# Reading a minibinder's interface with dihydrofolate reductase

A phenylalanine sits on one strand of the target, an aromatic ring among charged neighbours. The target is dihydrofolate reductase from Hyphomicrobiales, and the binder is a 91-residue miniprotein. Every structure and every effect on binding described here is computed, not measured.

Target sequence: MPDIPVLQRFLITLTRIITSFDRGSTLSEIRVRLPSATSLVARSAESHVIGRDNRLPWHLRTDLKKFRQRTEGHVIIMGRRTFESIGRPLPNRTNIVLSRSEVDAPGVEWASNVETALLLAETKSILLQKKDFFVIGGEQIYTMFLPYINKVFLTEVHDRGISGDARFDVNFGANEWDQFRKDDYKKSDFDEYDFSMICYMRKINVQRTVFRDKFLKSNPALVGLIEPYLEVVIKSEPERQLELESV

Starting binder: MRAKLTFKSEDGNRYFVVLNLDTKTYIAKNEDGEIVAEGQPFESAQKGDILYVVLFIDDELFFFILDLKKRDLEVLDITAEEYSKIRPIFD

Folding the sequences together gives this model.
């Protein structure tokens, strides 16, 4: 069940966008983008471990750099234990912390349930004009959000029996997921293990569509305000060229 | 036969893509000449004179519509959520 106070802030935010949309040329340049719900996870390849005593059981500087590059300027969702392990909100990102108990910390957006976190992340991403929002753990958070995830950026660490107390034990069946890309990296002075970076794309994310539809059905006064911002906008880009060559 | 595509992303990045229509492979380069993606397209389907392609470049999805007869190109930055809506093209 969505958190009513968070939904009220969402509606106020959306109303402000629509009001600005009515006020001139700036409004004609705003494009609503449907963000991807994307999990970022690093796990051991064989045992699917993601953590040990609230820490990563490896040091991969390359993976950490890529994590920062992907999340900078975006919305991130994490659990309370992950937030406490990091010790502060990640800078230059919108930090949503999911916890049943309120989290009252500077630079943190609190959500008491998955539905509220999803709506808040989607709204903030639309306002920021970002193509993704990210789920960054821990184990329970990855599990709770998985039905809603469009895409997974997966780092698989090639190990010899890394042990731990948290897992991301997801199997990416070809009937549900497309594996788009796999890049392999070798251990070095900066990366303790060999690892792979893999992108999985969900073929159909029906649960997110049903959730959004159920929300709009329960709040019919919002349909005319929200519906234009929930549709895909497809447009031509002005700087493009095509040349065909026979070999 | 090769299709050479030049386009600018919504984020302002310019890309050079060579799509080999015979081998169904591609190479994408940025303005600095660095290869940023290569291999087989994420999705590819030809329906008559129209070729539909999805490429994954710099962690972003791009949807291309090539009219091979008219030599016209449409390119769109898309999200994974938006990709789910165009997916039936490739079934």
């Amino acid at each position: 069940m969505p958190d009513i106070p968070v939904l009220q802030r969402f509606l106020i935010t959306l109303t402000r966008i629509i009001t600005s949309f009515d006020r001139g040329s700036t409004l004609s340049e705003i494009r609503v983008r449907l963000p991807s719900a994307t999990s970022l996870v690093a796990r051991s390849a064989e045992s699917h471990v993601i953590g040990r005593d609230n820490r990563l059981p490896w040091h991969l500087r390359t993976d950490l750099k890529k994590f920062r590059q992907r999340t900078e300027g975006h919305v991130i969702i994490m659990g309370r234990r992950t937030f406490e392990s990091i010790g502060r909100p990640l800078p230059n990102r919108t930090n949503i912390v999911l916890s049943r108990s309120e989290v009252d910390a500077p630079g943190v957006e609190w959500a008491s349930n998955v539905e509220t976190a999803l709506l808040l992340a989607e709204t903030k991403s639309i306002l920021l004009q970002k193509k993704d929002f990210f789920v960054i753990g821990g184990e329970q958070i990855y599990t709770m959000f998985l039905p809603y995830i469009n895409k997974v950026f997966l780092t698989e660490v090639h190990d010899r029996g890394i042990s731990g107390d948290a897992r991301f034990d997801v199997n990416f069946g070809a009937n549900e997921w497309d594996q788009f890309r796999k890049d392999d990296y070798k251990k070095s002075d900066f990366d303790e293990y060999d690892f792979s970076m893999i992108c999985y794309m969900r073929k159909i994310n029906v649960q997110r569509t049903v959730f959004r539809d159920k929300f709009l059905k329960s709040n019919p006064a919002l349909v005319g305000l929200i519906e234009p911002y929930l549709e895909v906008v497809i447009k031509s880009e002005p700087e493009r060229q095509l040349e065909l060559e026979s070999v | 036969m090769r299709a050479k595509l030049t386009f600018k992303s919504e984020d302002g990045n310019r890309y050079f893509v060579v799509l080999n229509l015979d081998t169904k492979t591609y190479i994408a380069k940025n303005e600095d000449g660095e290869i940023v993606a290569e291999g087989q397209p994420f999705e590819s389907a030809q329906k008559g004179d129209i070729l539909y392609v999805v490429l994954f470049i710099d962690d972003e999805l791009f949807f291309f519509i090539l009219d091979l007869k008219k030599r016209d190109l449409e390119v769109l930055d898309i999200t994974a959520e938006e990709y789910s809506k165009i997916r039936p093209i490739f079934d």

Substitutions are always in the binder. Each design is built on and compared with the template, the best design so far. Substitutions carry forward only when their design becomes the template.

## The binder's helix and nearby loops

What does T79Q do in the loop before the helix?

Prediction: Binding is unchanged. Thr79 packs against target Arg33, Leu34 and Lys131 and hydrogen-bonds to the Leu34 backbone. Gln79 keeps Lys131 and bonds to target Ser36, while binder Ala80 loses its own bond there. The exchange appears even.

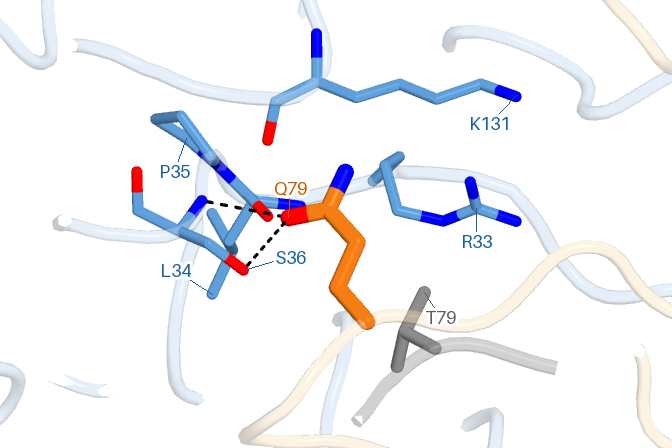
T79Q near target Arg33, Leu34, Ser36 and Lys131, with the old side chain gray, the new one orange and target residues blue. These views use one predicted model apiece and draw its polar contacts as dashes; only those that persist from model to model count as bonds in the text.

How does E10D/R71K, which keeps both charges, compare?

Prediction: It ranks level with the template. Loop residue Asp10 retains the salt bridge to target Arg33 and adds Arg31. On its strand, Lys71 rests against target Leu244 as the arginine does.

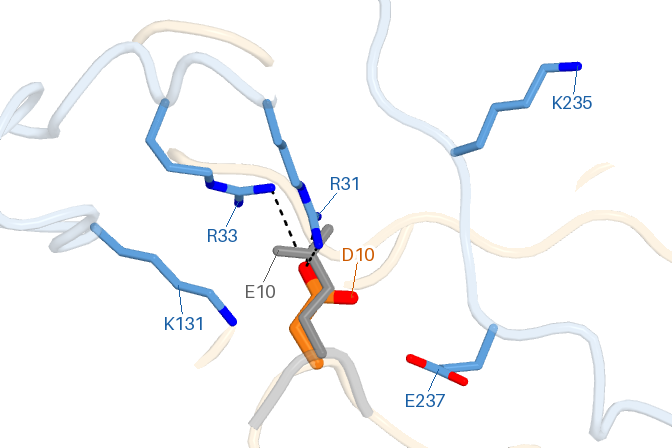
E10D with target Arg31, Arg33 and Lys131.

What follows from F56L/A80D?

Prediction: The design is expected to bind worse, and no reliable pose emerges. In the template, strand residue Phe56 lies against target Phe180, Arg181 and Cys199, and helix residue Ala80 against target Asn150 and Met201. Either a lost ring or a charge in tight quarters could be responsible.

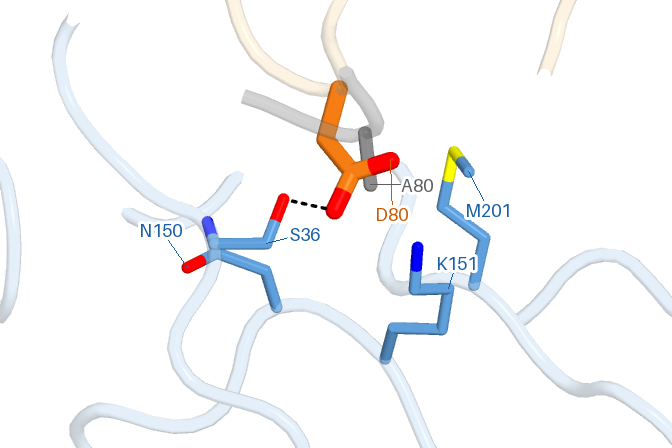
A80D with target Ser36, Asn150, Lys151 and Met201.

What happens with E81L in the helix?

Prediction: Affinity stays about the same. Leu81 still packs on target Leu34 but gives up the glutamate's hydrogen bond to Asn150 and salt bridge to Arg212. Those polar contacts seem dispensable here.

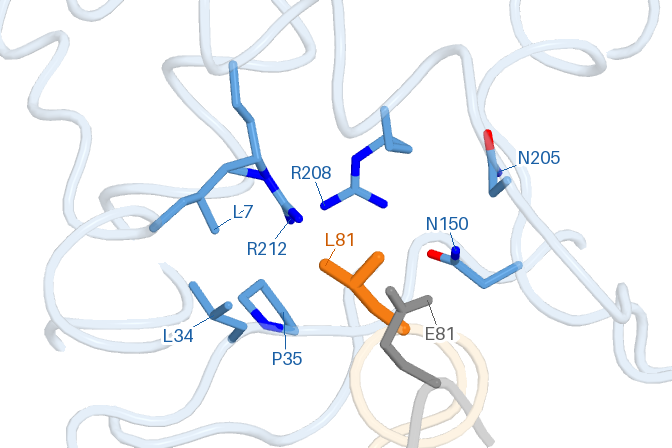
E81L with target Leu34, Asn150, Arg208 and Arg212.

## Around target Phe180

How does F42Q/Y83H fare?

Prediction: Binding is improved, and this becomes the template. Strand residue Phe42 packs on target Asp178, Phe180 and Met201. Gln42 keeps the Phe180 contact, and its amide bonds to that residue's backbone. Helix position 83, previously without a steady partner, now meets Phe180 through histidine. This design alone cannot divide the credit.

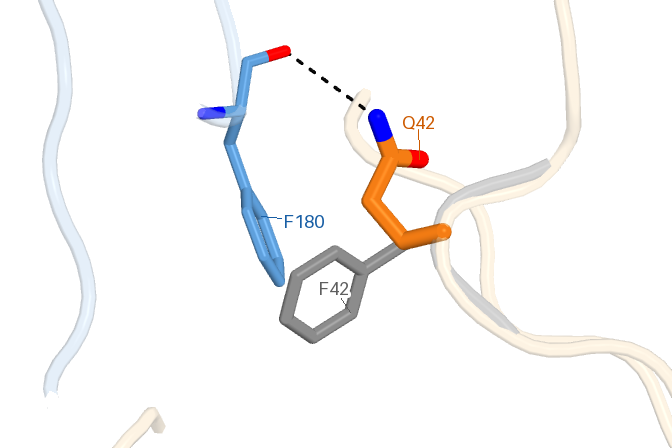
F42Q beside target Phe180, with the old binder laid onto the new pose.

What does Q42G do at the same position?

Prediction: Predicted affinity is lower. Glycine loses the hydrogen bond and only grazes target Phe180, suggesting that the glutamine side chain contributes.

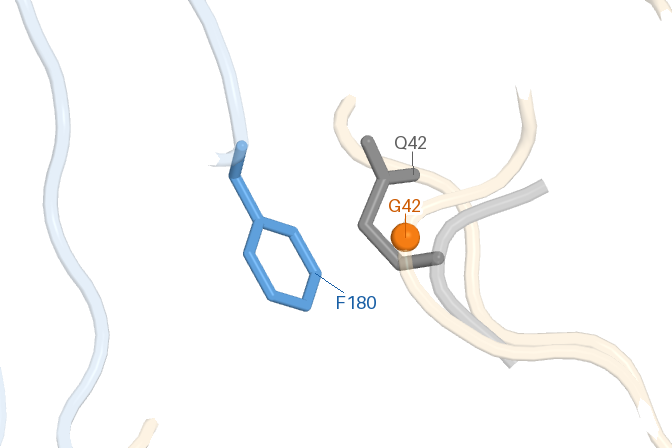
Q42G beside target Phe180.

What about D11E/H83Y, which restores the tyrosine?

Prediction: The pair ranks higher and is the new template. Tyr83 packs on target Met201 as well as Phe180, plausibly because its larger ring reaches further. In the loop, Asp11 only brushes target Lys131, and Glu11 has no lasting partner. The contacts point to Tyr83, though neither substitution is isolated.

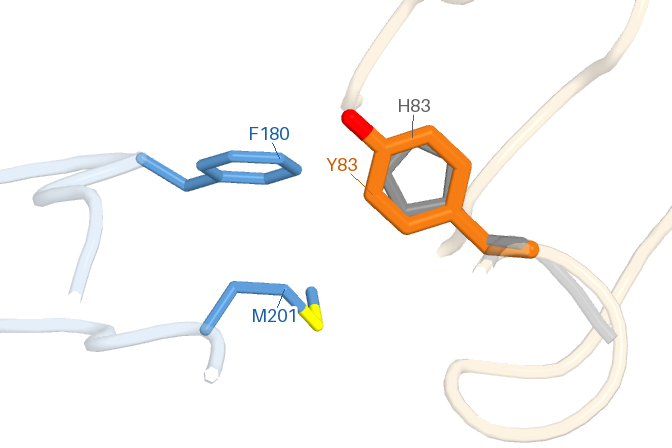
H83Y with target Phe180 and Met201.

## Facing the target's tail and a basic helix

Does L66V alter the fit of a binder strand against the tail?

Prediction: No appreciable change in binding is expected. Valine, like leucine, packs on target Leu242, so the shorter hydrophobic side chain seems sufficient.

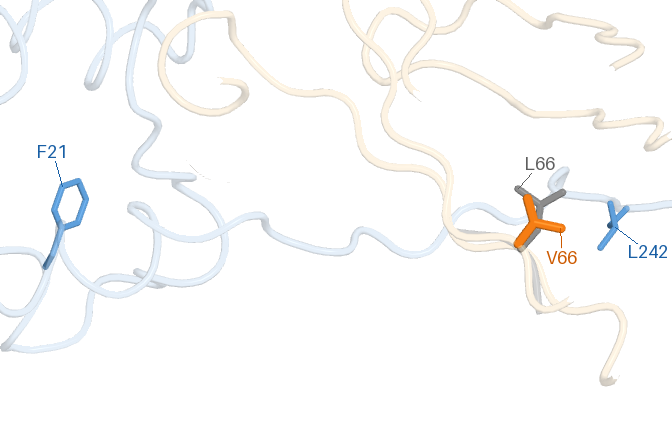
L66V with target Phe21 and Leu242.

What is the effect of D59V in a binder loop?

Prediction: Predicted binding is sharply reduced, with no dependable pose. Asp59 forms salt bridges with Lys66 and Arg70 on a target helix and packs on Phe153. Valine cannot pair with those charges, which probably explains the loss.

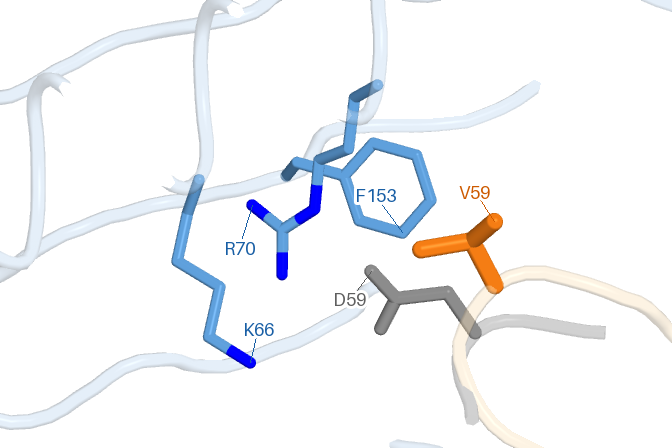
D59V with target Lys66, Arg70 and Phe153.

How does the first strand respond to T6E?

Prediction: The ranking holds steady, although the pose shifts. Thr6 pairs backbone to backbone with target Gln241, whereas Glu6 makes no consistent contact. Binder Arg14 also loses its salt bridge to target Glu239. The contacts do not explain why these losses are tolerated.

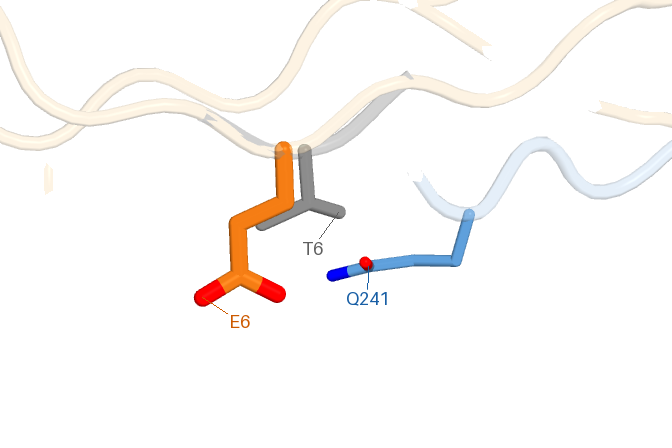
T6E beside target Gln241.

And F7W, one residue along?

Prediction: This substitution is expected to enhance affinity and joins the template. Phe7 only skims target Glu239 and Arg240, while Trp7 packs against Arg240. A broad indole ring suits an arginine's flat face, which may account for the gain. Binder Thr6 also gains packing on target Gln241.

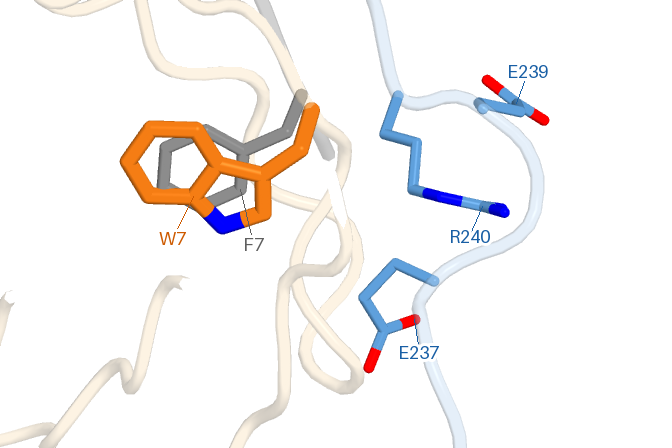
F7W with target Glu237, Glu239 and Arg240.

## Across the sheet, loops and helix

What comes of L76M/E81K?

Prediction: The design is predicted to bind far worse. On its strand, Met76 loosens the leucine's packing on target Ile234. Lys81 finds hydrogen bonds to target Ser36, Asn205 and Val206, but replaces salt bridges to Arg208 and Arg212 with a positive charge near Arg208. Since leucine is tolerated at 81, repulsion is a likelier cause than the missing bridges, though Met76 may contribute.

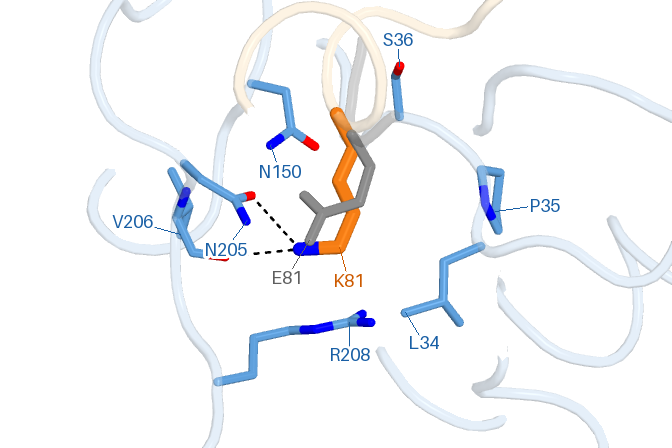
E81K with target Leu34, Ser36, Asn205 and Arg208.

Where does A3G/F56V rank?

Prediction: It ranks much lower, and the pose moves. Strand position 3 hardly meets the target's tail with either residue. Phe56 spans target Phe153, Phe180, Arg181 and Cys199, but Val56 keeps only Phe180. Binder Asp59 also loses its bridge to target Lys66. The missing ring is a plausible cause, though glycine may weaken its strand too.

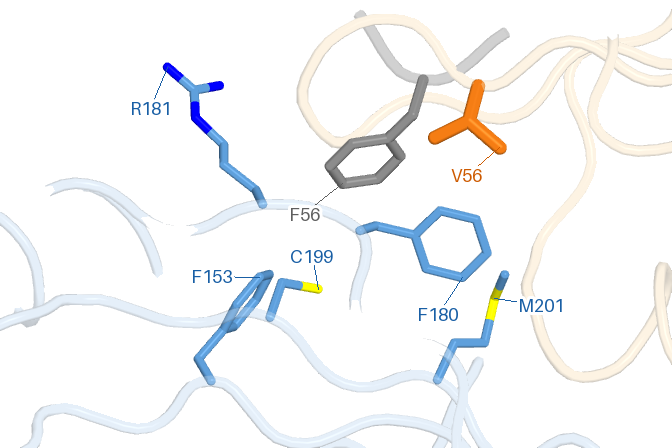
F56V with target Phe153, Phe180, Arg181 and Cys199.

What does E10D do alone, on the current template?

Prediction: Affinity is expected to fall. The salt bridge to target Arg33 stays, while Lys131 replaces Arg31 as a partner, and binder Glu74 and Val75 lose contact with target Ser236. Aspartate reaches Arg31 in the earlier paired design, which ranks level, so shorter reach alone does not explain this.

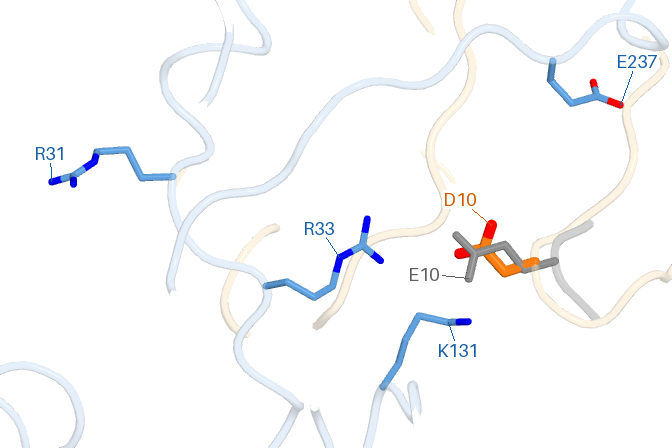
E10D with target Arg31, Arg33, Lys131 and Glu237.

How does E43Q/E82A, removing two negative charges, perform?

Prediction: Predicted affinity is higher, making this the template. Strand residue Glu43 lies near target Asp178, and neutral glutamine probably relieves that repulsion. Binder Tyr83 gains a hydrogen bond to Asp178, and Val54 packs on target Phe180. Helix residue Glu82 has only a faint contact with target Arg33, so alanine gives up little. Either substitution could contribute.

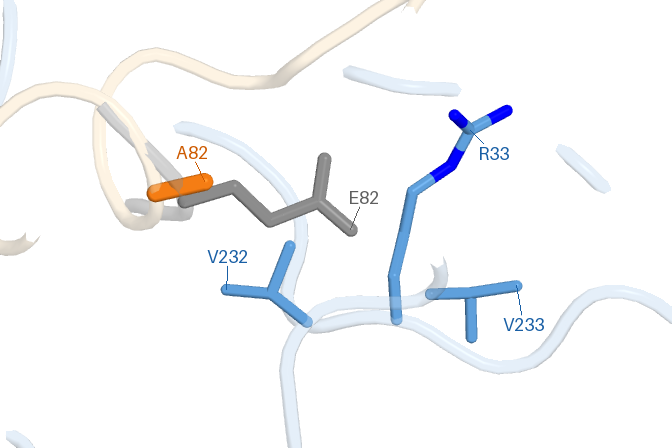
E82A with target Arg33, Val232 and Val233.

## The helix and the outer strands

What is the result of R2M/E81H?

Prediction: Binding is greatly reduced in the model, and no trustworthy pose is found. In the template, strand residue Arg2 pairs through its backbone with target Glu245, and Glu81 contacts target Leu34, Asn150 and Arg208. Without a pose, the cause remains open.

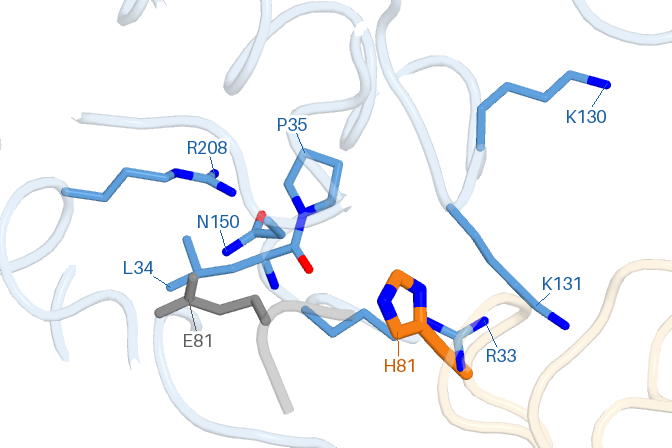
E81H, laid onto the earlier design's pose, with target Leu34, Asn150 and Arg208.

What do the larger side chains of D77W/A80T bring?

Prediction: A large drop in affinity is expected. Trp77 packs on target Arg33 and Lys131, but loses the strand aspartate's backbone bond to Arg33 and salt bridge to Lys131. Thr80 hydrogen-bonds to target Ser36 and Asn150, yet binder Thr79 loses its hold on target Leu34 and Lys131. Lost charge pairing or crowding could outweigh the new contacts.

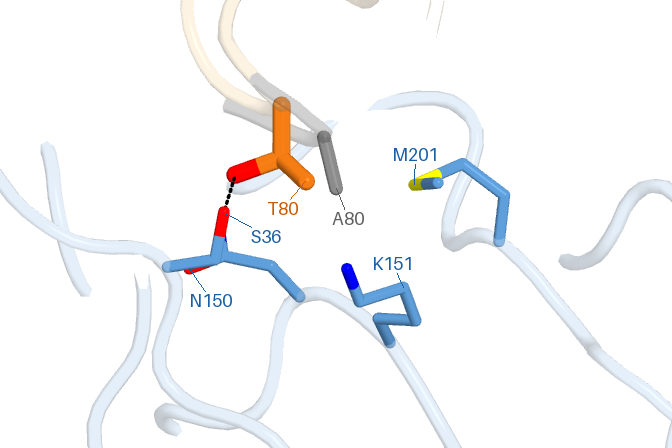
A80T with target Ser36, Asn150, Lys151 and Met201.

How does S84R in the helix compare?

Prediction: It is predicted to bind worse. Ser84 only grazes the target loop from Arg202 to Asn205, whereas Arg84 packs on Ile204 and Asn205 and hydrogen-bonds to the latter. These gains do not explain the decline, although nearby target Arg202 and Lys203 may disfavor another positive charge.

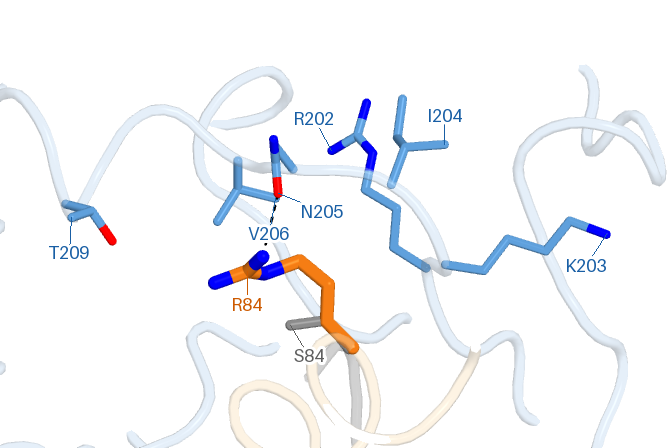
S84R with target Arg202, Lys203, Ile204 and Asn205.

## What the target wants from a binder

The best design carries F7W/D11E/F42Q/E43Q/E82A, with Tyr83 restored. It is predicted to bind far better than the start, with a confidently modelled interface.

Final binder: MRAKLTWKSEEGNRYFVVLNLDTKTYIAKNEDGEIVAEGQPQQSAQKGDILYVVLFIDDELFFFILDLKKRDLEVLDITAEAYSKIRPIFD

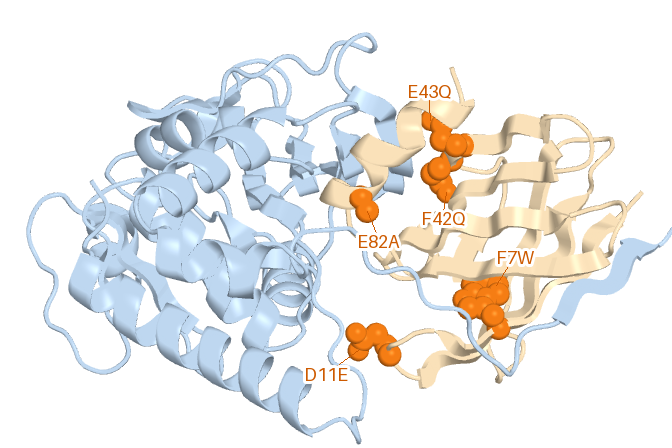
The whole final complex, with the target pale blue, the binder pale orange and side chains that differ from the start as orange spheres.

Around target Phe180, the predictions favor a hydrogen-bonding glutamine at binder position 42 and aromatic rings at 56 and 83. Beside target Asp178, they lean toward a neutral residue at 43. The support for 43, 56 and 83 comes from paired substitutions.

The target's basic residues call for acids, most clearly Asp59 facing Lys66 and Arg70. Glutamate is favored at 10, near target Arg31 and Arg33, and Asp77 probably helps at target Lys131.

Along the target's tail, the binder's first strand pairs through its backbone, and leucine or valine at 66 packs on target Leu242. Tryptophan is favored at 7, although its contact with target Arg240 does not persist in the final model.

The predictions argue against valine at 59, glycine at 42 and arginine at 84. Less certainly, because these changes come in pairs, they also disfavor shrinking Phe56, enlarging Ala80, and placing lysine or histidine at 81.